User: The target is a thioredoxin domain-containing protein from Mycoplasma.

Target sequence: MNKIKIKGIPFKLKGNPITKGEVLKFKAKGTNKKDFELESVKGTKVISIFPDINTSVCDRQTQEIARLANENKNITFISISMDTPETQSKWCAAHNIDNILIVSDEEYKEFADKTNIYITKIKKHARGFILLDENNIIQDMVLNEEIAKDPDFDLLNTWL

Starting minibinder: QNEDDEEDAEELMEAVRDFLQDDEVSPEEKIRALRFLLRFAGDVFDEEQLRAIRKAIRQLERAQ

Backbone model:
Amino acid sequence: MNKIKIKGIPFKLKGNPITKGEVLKFKAKGTNKKDFELESVKGTKVISIFPDINTSVCDRQTQEIARLANENKNITFISISMDTPETQSKWCAAHNIDNILIVSDEEYKEFADKTNIYITKIKKHARGFILLDENNIIQDMVLNEEIAKDPDFDLLNTWL
Amino acid sequence: QNEDDEEDAEELMEAVRDFLQDDEVSPEEKIRALRFLLRFAGDVFDEEQLRAIRKAIRQLERAQ
């Protein structure tokens, strides 16, 4: 299904989202403006996906991911959005967050292109989580039906 | 480009109009959704469309 809601207003994703069992590979930009490649990250990974880091839901989502990263050091947590590396860096500095990878899809758009977790008409990702094994094969995932609500933290916790 | 953006904005306006006609959604809920839409994605709309959305919000507020 490629539809989601924003405060109940229906929107379309770029296409049908990537699903369990598929291999995910993408390049993005880190907050230091250097290239990030998913393939270089080892071990189990959780990708936290949201539309705009400077909104309250994205703020809560990212802070909870940072908390879980401290409790689960065998898992690499990665937050991705269309925010620029500069915006993400400012957010990290303002919140003293340094224990998760925060990457920007703004320049290369490879995450949007390969996953379809992207609302084309407003140029922002949807909201959700993806669990990847060490080979970047999707083991589980969840996307919010409603973007303005918190993501499914209960499901996320079952992965840890 | 501008033409693609205008087509995207008009499709979004159509979705907004359909949402406003949904009697299962309260006026208060419609107001909150439209205000959120303006903050979250307002830059995709032209001035005429923004005026229409803001007018809808005012009409809903007066109906309460």

All structures and binding effects discussed here come from computation, not from experiments.

What does D8E do in the binder's first helix?

Expert: It leaves the score about where it was. D8 rests against the target's K121, and the longer glutamate keeps that contact and adds a salt bridge. Elsewhere, binder F19 loses touch with target G8. The new charge pair brings no net gain, so the starting design remains the parent.

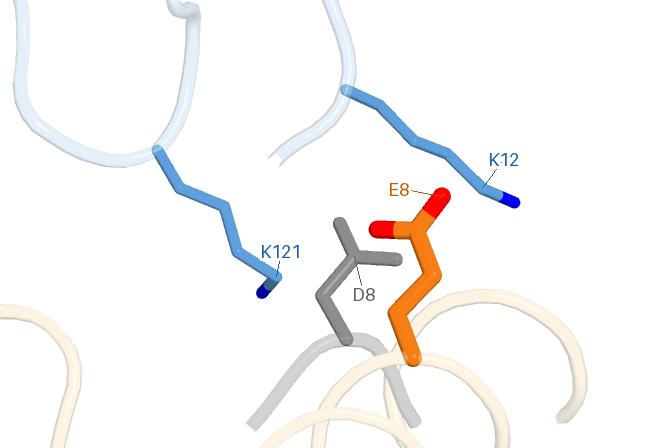
D8E is shown near target K12 and K121, the old binder overlaid on the new pose, with the old side chain gray, the new one orange and target residues blue. The close-ups each come from a single predicted structure, whose polar contacts are dashed; the text counts only contacts that most of the models share.

User: What about histidine there, D8H?

Expert: Predicted binding is essentially unchanged. H8 still lies against target K121 and adds a hydrogen bond involving the backbone. A negative charge seems dispensable here, at least when another polar residue replaces it. The parent keeps D8.

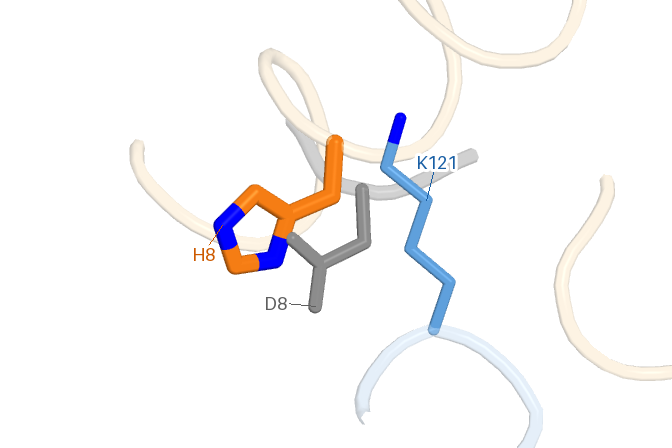
D8H is shown with target K121.

User: Further along that helix, how does F19N fare?

Expert: The mutant is predicted to bind more weakly. The parent's F19 covers target G8 and I9, whereas the asparagine version cannot be placed reliably on the target. A small polar amide is probably a poor replacement for a ring lying on nonpolar surface.

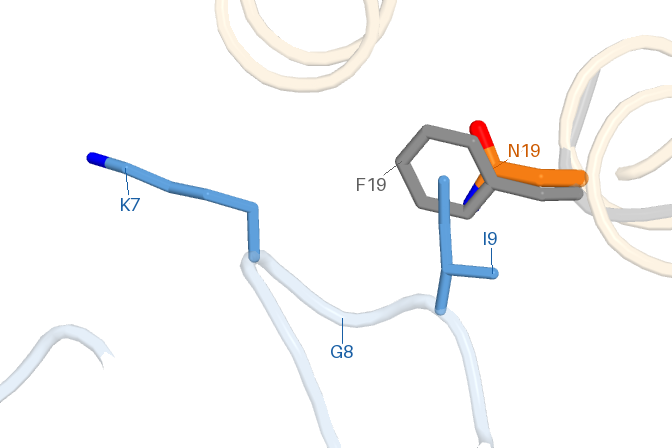
F19N is shown with target K7, G8 and I9.

User: And F36H/L37M, in the second helix?

Expert: The pair is computed to be unfavorable. In the parent, F36 contacts target I6 and K7, and L37 contacts I9. The mutant's binding mode is uncertain. A more polar ring or a more flexible chain could each loosen this hydrophobic patch, but their effects cannot be separated.

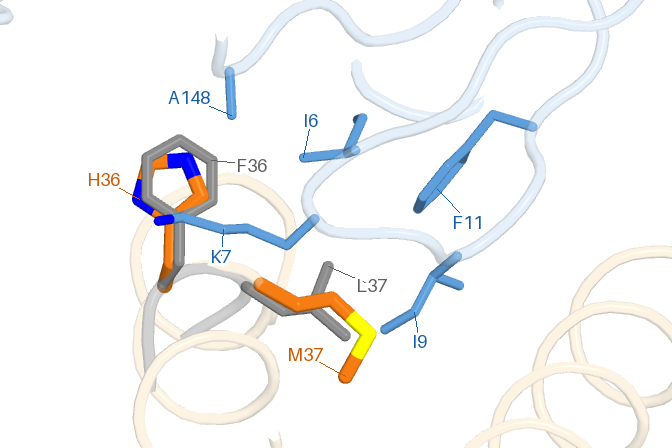
F36H/L37M is shown with target I6, K7, I9, F11 and A148.

User: What happens with D5G, near the binder's N-terminus?

Expert: The score hardly moves. D5 forms a salt bridge with target K123, while glycine makes no lasting contact. That bridge apparently adds little, as is common for charge pairs exposed to water. The parent is unchanged.

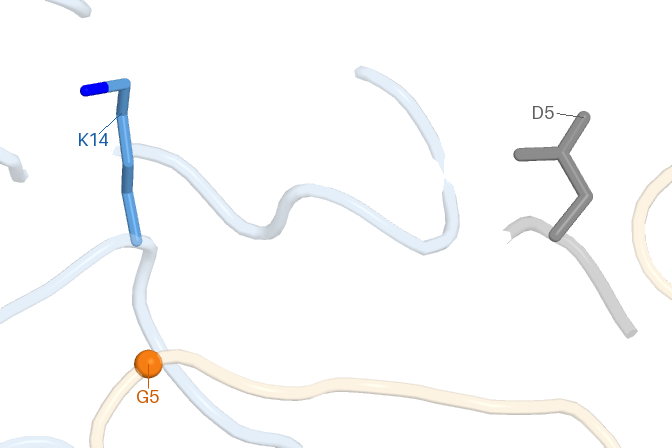
D5G is shown near target K14, with the old binder overlaid on the new pose.

User: How about A33E in the second helix?

Expert: It is inferior by the score. A33 sits against target K7, and although glutamate could in principle pair with that lysine, no dependable complex emerges. The spot may be too tight for a long, charged side chain.

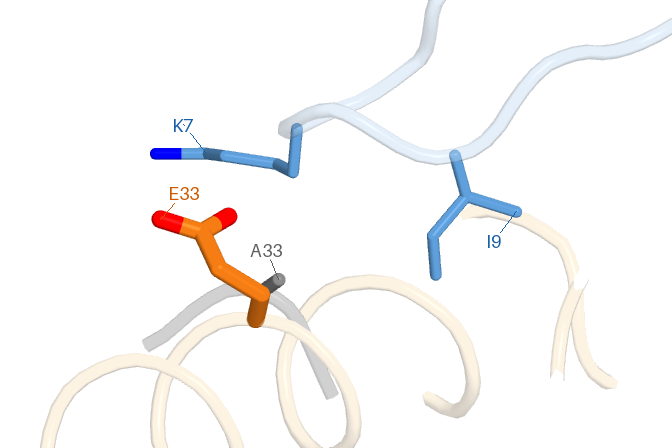
A33E is shown with target K7 and I9.

User: What does R32A/F40L do in the same helix?

Expert: This mutant is predicted to bind more tightly, and it becomes the parent. R32 has no stable contact, and its alanine replacement only grazes target K7. L40 keeps the phenylalanine's contacts with target I6, P51 and I122 but gives up K124, while binder F36 now reaches target A148. Leucine may fit this hydrophobic site better, though this comparison cannot divide the credit between the substitutions.

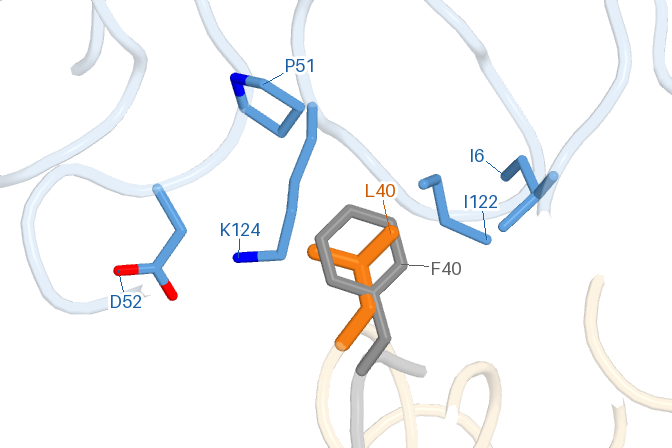
The F40L substitution is shown with target I6, P51, D52, I122 and K124.

User: From that parent, what about D8W/L40D?

Expert: The combination is computed to be strongly unfavorable. In this parent, D8 only brushes target T120 and K121, while L40 nestles among I6, P51 and I122. The mutant has no trustworthy placement. Putting a charge among those nonpolar residues is plausibly costly, but the bulky tryptophan may also contribute.

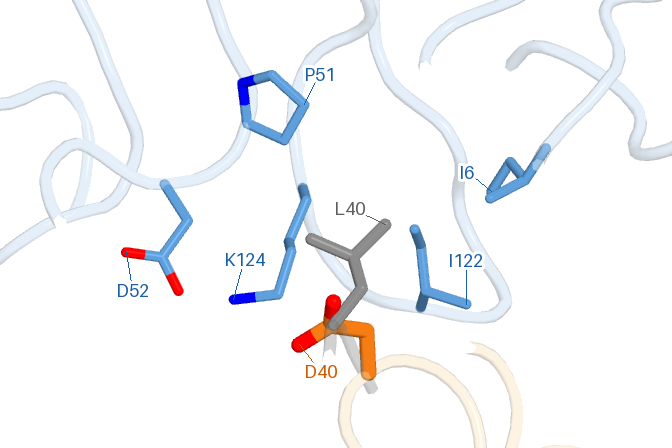
The L40D substitution is shown with target I6, P51, D52, I122 and K124.

User: How does L12V, in the first helix, compare?

Expert: It is far superior by the score and is carried forward. L12 contacts target F11, and valine touches both F11 and K121. Binder R39 also gains a hydrogen bond to the backbone of target N54. The shorter side chain may let the helix settle more snugly against the target.

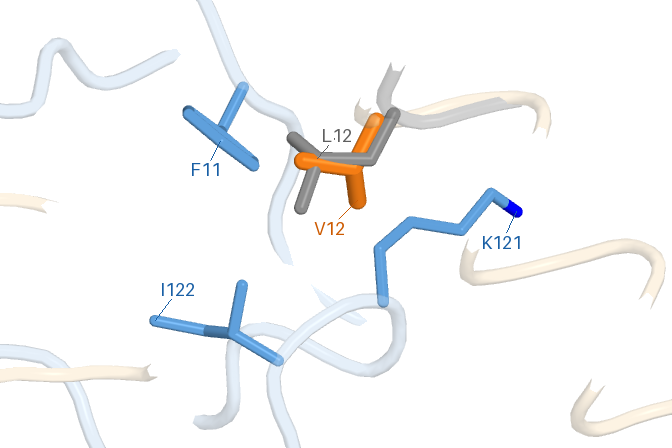
L12V is shown with target F11, K121 and I122.

User: And if that valine becomes isoleucine, V12I?

Expert: The mutant is predicted to bind much more weakly. Isoleucine touches the same target residues, F11 and K121, so the contacts do not explain the drop. Since both leucine and isoleucine trail valine, room for an extra carbon may be lacking. V12 stays.

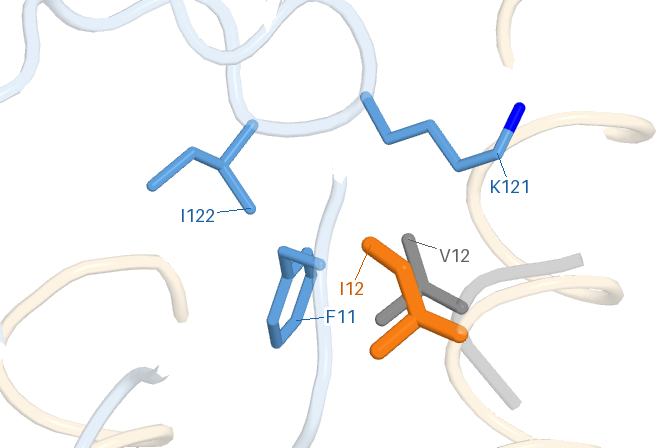
V12I is shown with target F11, K121 and I122.

User: What does D8V give?

Expert: A mutant that is inferior by the score. Valine keeps the aspartate's contact with target K121 and adds T120. Binder L37 presses more closely on target I9, but the hydrogen bond from R39 to target N54 disappears. With glutamate and histidine tolerated earlier, this position seems to prefer a polar side chain.

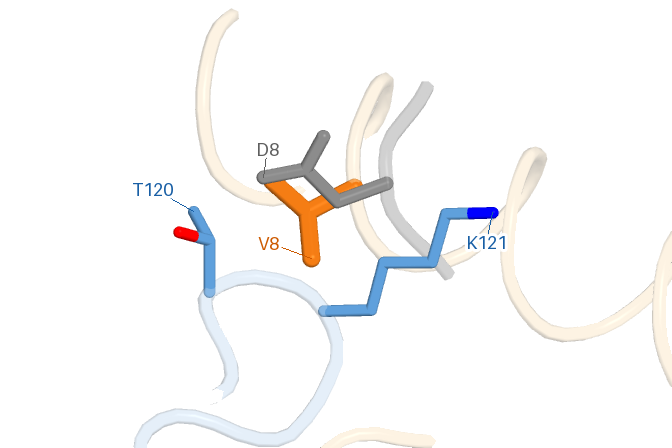
D8V is shown with target T120 and K121.

User: What is the effect of L37V in the second helix?

Expert: Predicted binding is much weaker. The parent's L37 lightly touches target I9 and F11, while valine retains only a faint contact with I9. Binder A33 also loses its hold on I9. Leucine's reach may support the surrounding packing more than its own light contacts suggest.

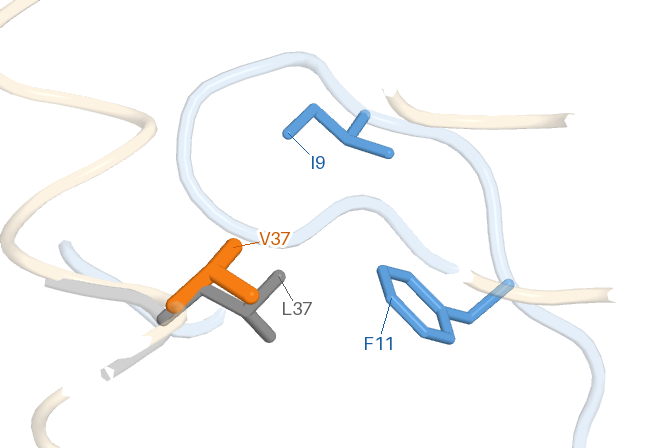
L37V is shown with target I9 and F11.

User: What if position 40 returns to phenylalanine, with L40F?

Expert: The reversal is computed to be highly unfavorable. The ring keeps leucine's contacts with target I6, P51 and I122 and regains K124, but binder R39 loses its hydrogen bond to target N54. Touching more of the target does not guarantee a better fit. Because only position 40 changes, the result supports leucine as a contributor to the earlier R32A/F40L gain.

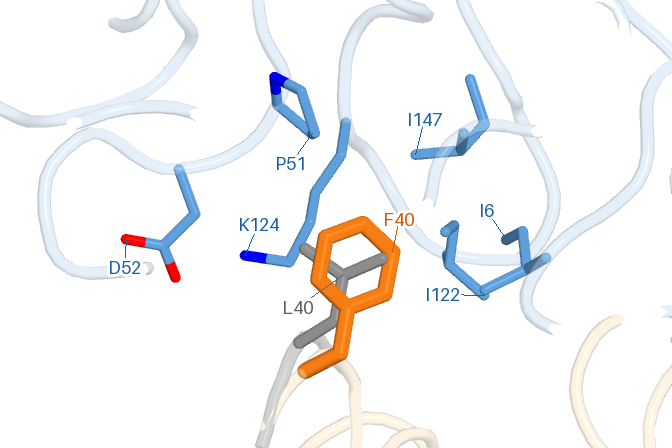
L40F is shown with target I6, P51, D52, I122, K124 and I147.

User: And F36V, a helical turn away?

Expert: By the score, it is inferior to the parent. F36 spans target I6, K7 and A148, whereas valine reaches only K7. Binder L40 slips off target I6 and I122 and makes a backbone hydrogen bond with K124, while L37 settles onto I9 and F11. The large ring probably helps keep this helix seated.

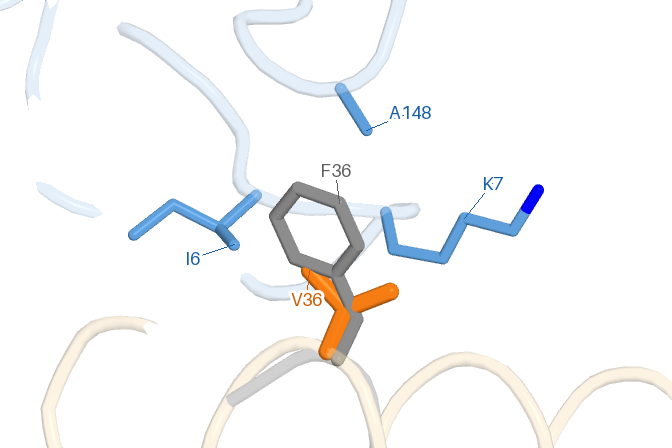
F36V is shown with target I6, K7 and A148.

User: Back in the first helix, how does D5N/D8F do?

Expert: The mutant is predicted to bind far more weakly. The parent's D5 pairs with target K123 and its D8 leans on K121, but the mutant's position on the target is unresolved. Both acids are gone from beside these lysines. The earlier tolerance of D5G casts suspicion on the phenylalanine, although this pair alone cannot settle it.

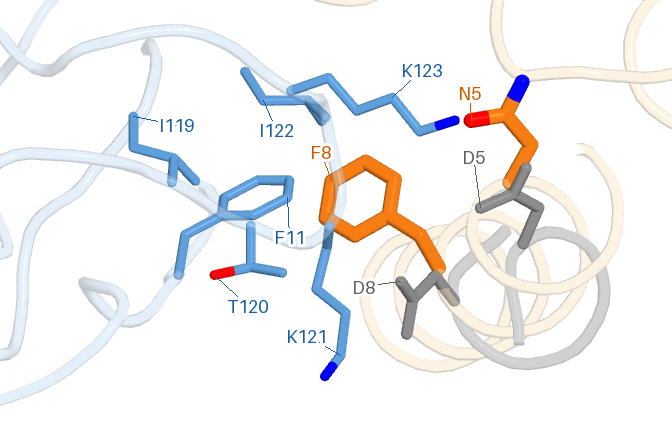
D5N/D8F is shown overlaid on the parent's pose, with target F11, I119, T120, K121, I122 and K123.

User: What about tyrosine at position 40, L40Y?

Expert: It is far inferior by the score. L40 fits against target I6, P51 and I122, while tyrosine yields no convincing bound arrangement. Together with L40F, this suggests that an aromatic ring is too bulky or the wrong shape here.

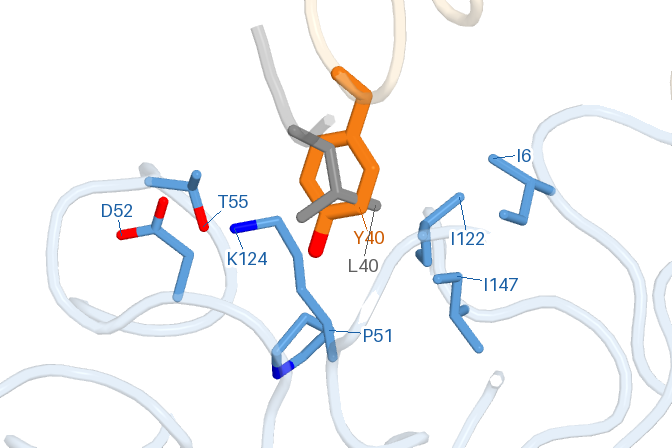
L40Y is shown with target I6, P51, D52, T55, I122, K124 and I147.

User: How does A15L, in the first helix, turn out?

Expert: It is computed to be favorable and joins the parent. A15 only skims target I9 and P10, whereas leucine rests against F11, plausibly covering more nonpolar surface. The hydrogen bond from binder R39 to target N54 is lost despite the gain, so that bond does not appear essential.

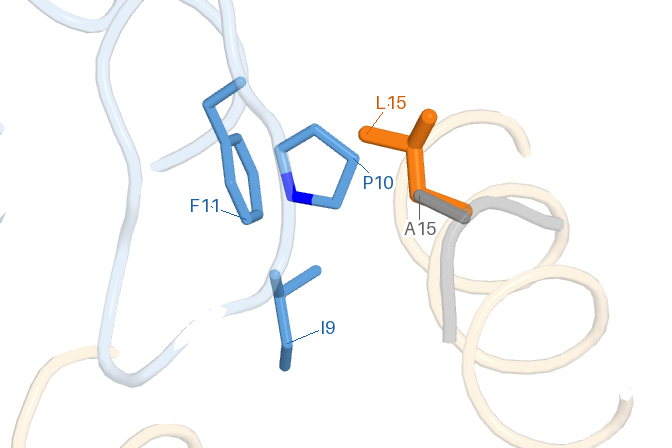
A15L is shown with target I9, P10 and F11.

User: What does D8F do by itself?

Expert: It is predicted to bind much more weakly than the parent. Where D8 touches only target K121, the ring spreads across T120, K121, I122 and K123, and binder L15 also meets K121. The broader contact does not help. As with valine, a nonpolar group seems ill suited to this lysine-rich loop, and D8F could account for much of the D5N/D8F loss.

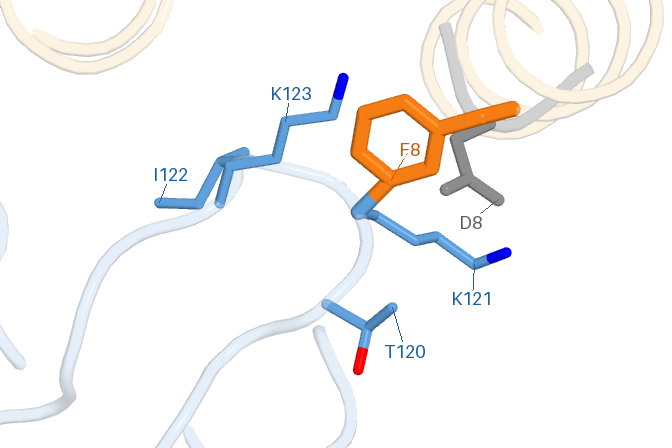
D8F is shown with target T120, K121, I122 and K123.

User: And D4E, near the start of the first helix?

Expert: The score is practically the same. Neither acid makes a persistent contact with the target, so lengthening this side chain has little to act on. The parent keeps D4.

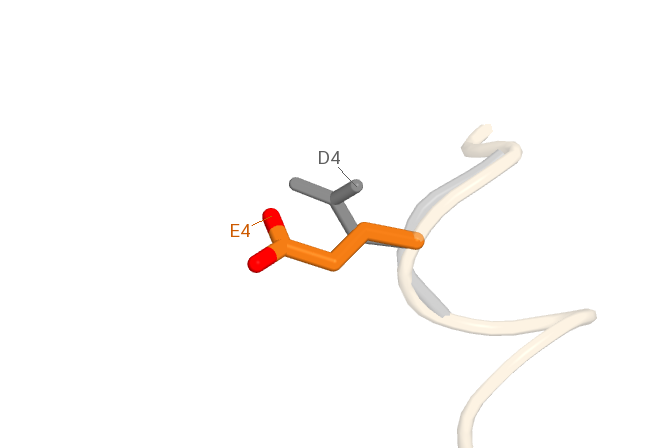
D4E is shown, with no target residue near enough to be drawn.

User: Which design is best overall, and what does this target want from a binder?

Expert: The best is L12V/A15L/R32A/F40L, which is far superior to the starting design by the score and has a confidently predicted interface.

Its sequence is: QNEDDEEDAEEVMELVRDFLQDDEVSPEEKIAALRFLLRLAGDVFDEEQLRAIRKAIRQLERAQ

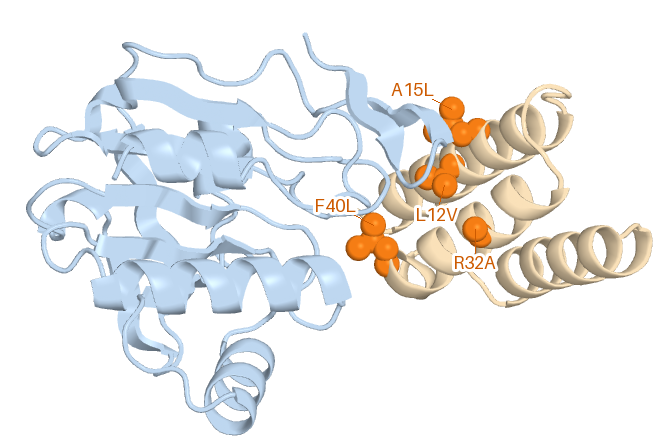
The whole final complex is shown with the target pale blue, the binder pale orange and side chains that differ from the start as orange spheres.

The predictions favor closely sized hydrophobic side chains on both binder helices. On the first, valine at 12 and leucine at 15 meet target F11, and phenylalanine at 19 covers G8 and I9. On the second, a small alanine at 33 sits against target K7 and I9, phenylalanine at 36 spans I6, K7 and A148, and leucine at 37 meets I9. Leucine at 40 fits among target I6, P51 and I122. Binder A41 and V44 also contact I122, though neither is varied here.

Beside the target's lysine-rich loop, the predictions favor a polar residue at binder position 8. Binder E11, also untested, pairs with target K121, but adding a salt bridge at 8 or removing the one at 5 makes little difference.

The choices to avoid are valine or phenylalanine at 8, leucine or isoleucine at 12, asparagine at 19, glutamate at 33, valine at 36 or 37, and phenylalanine or tyrosine at 40. In these models, the size and polarity of a side chain matter more than how much of the target it touches.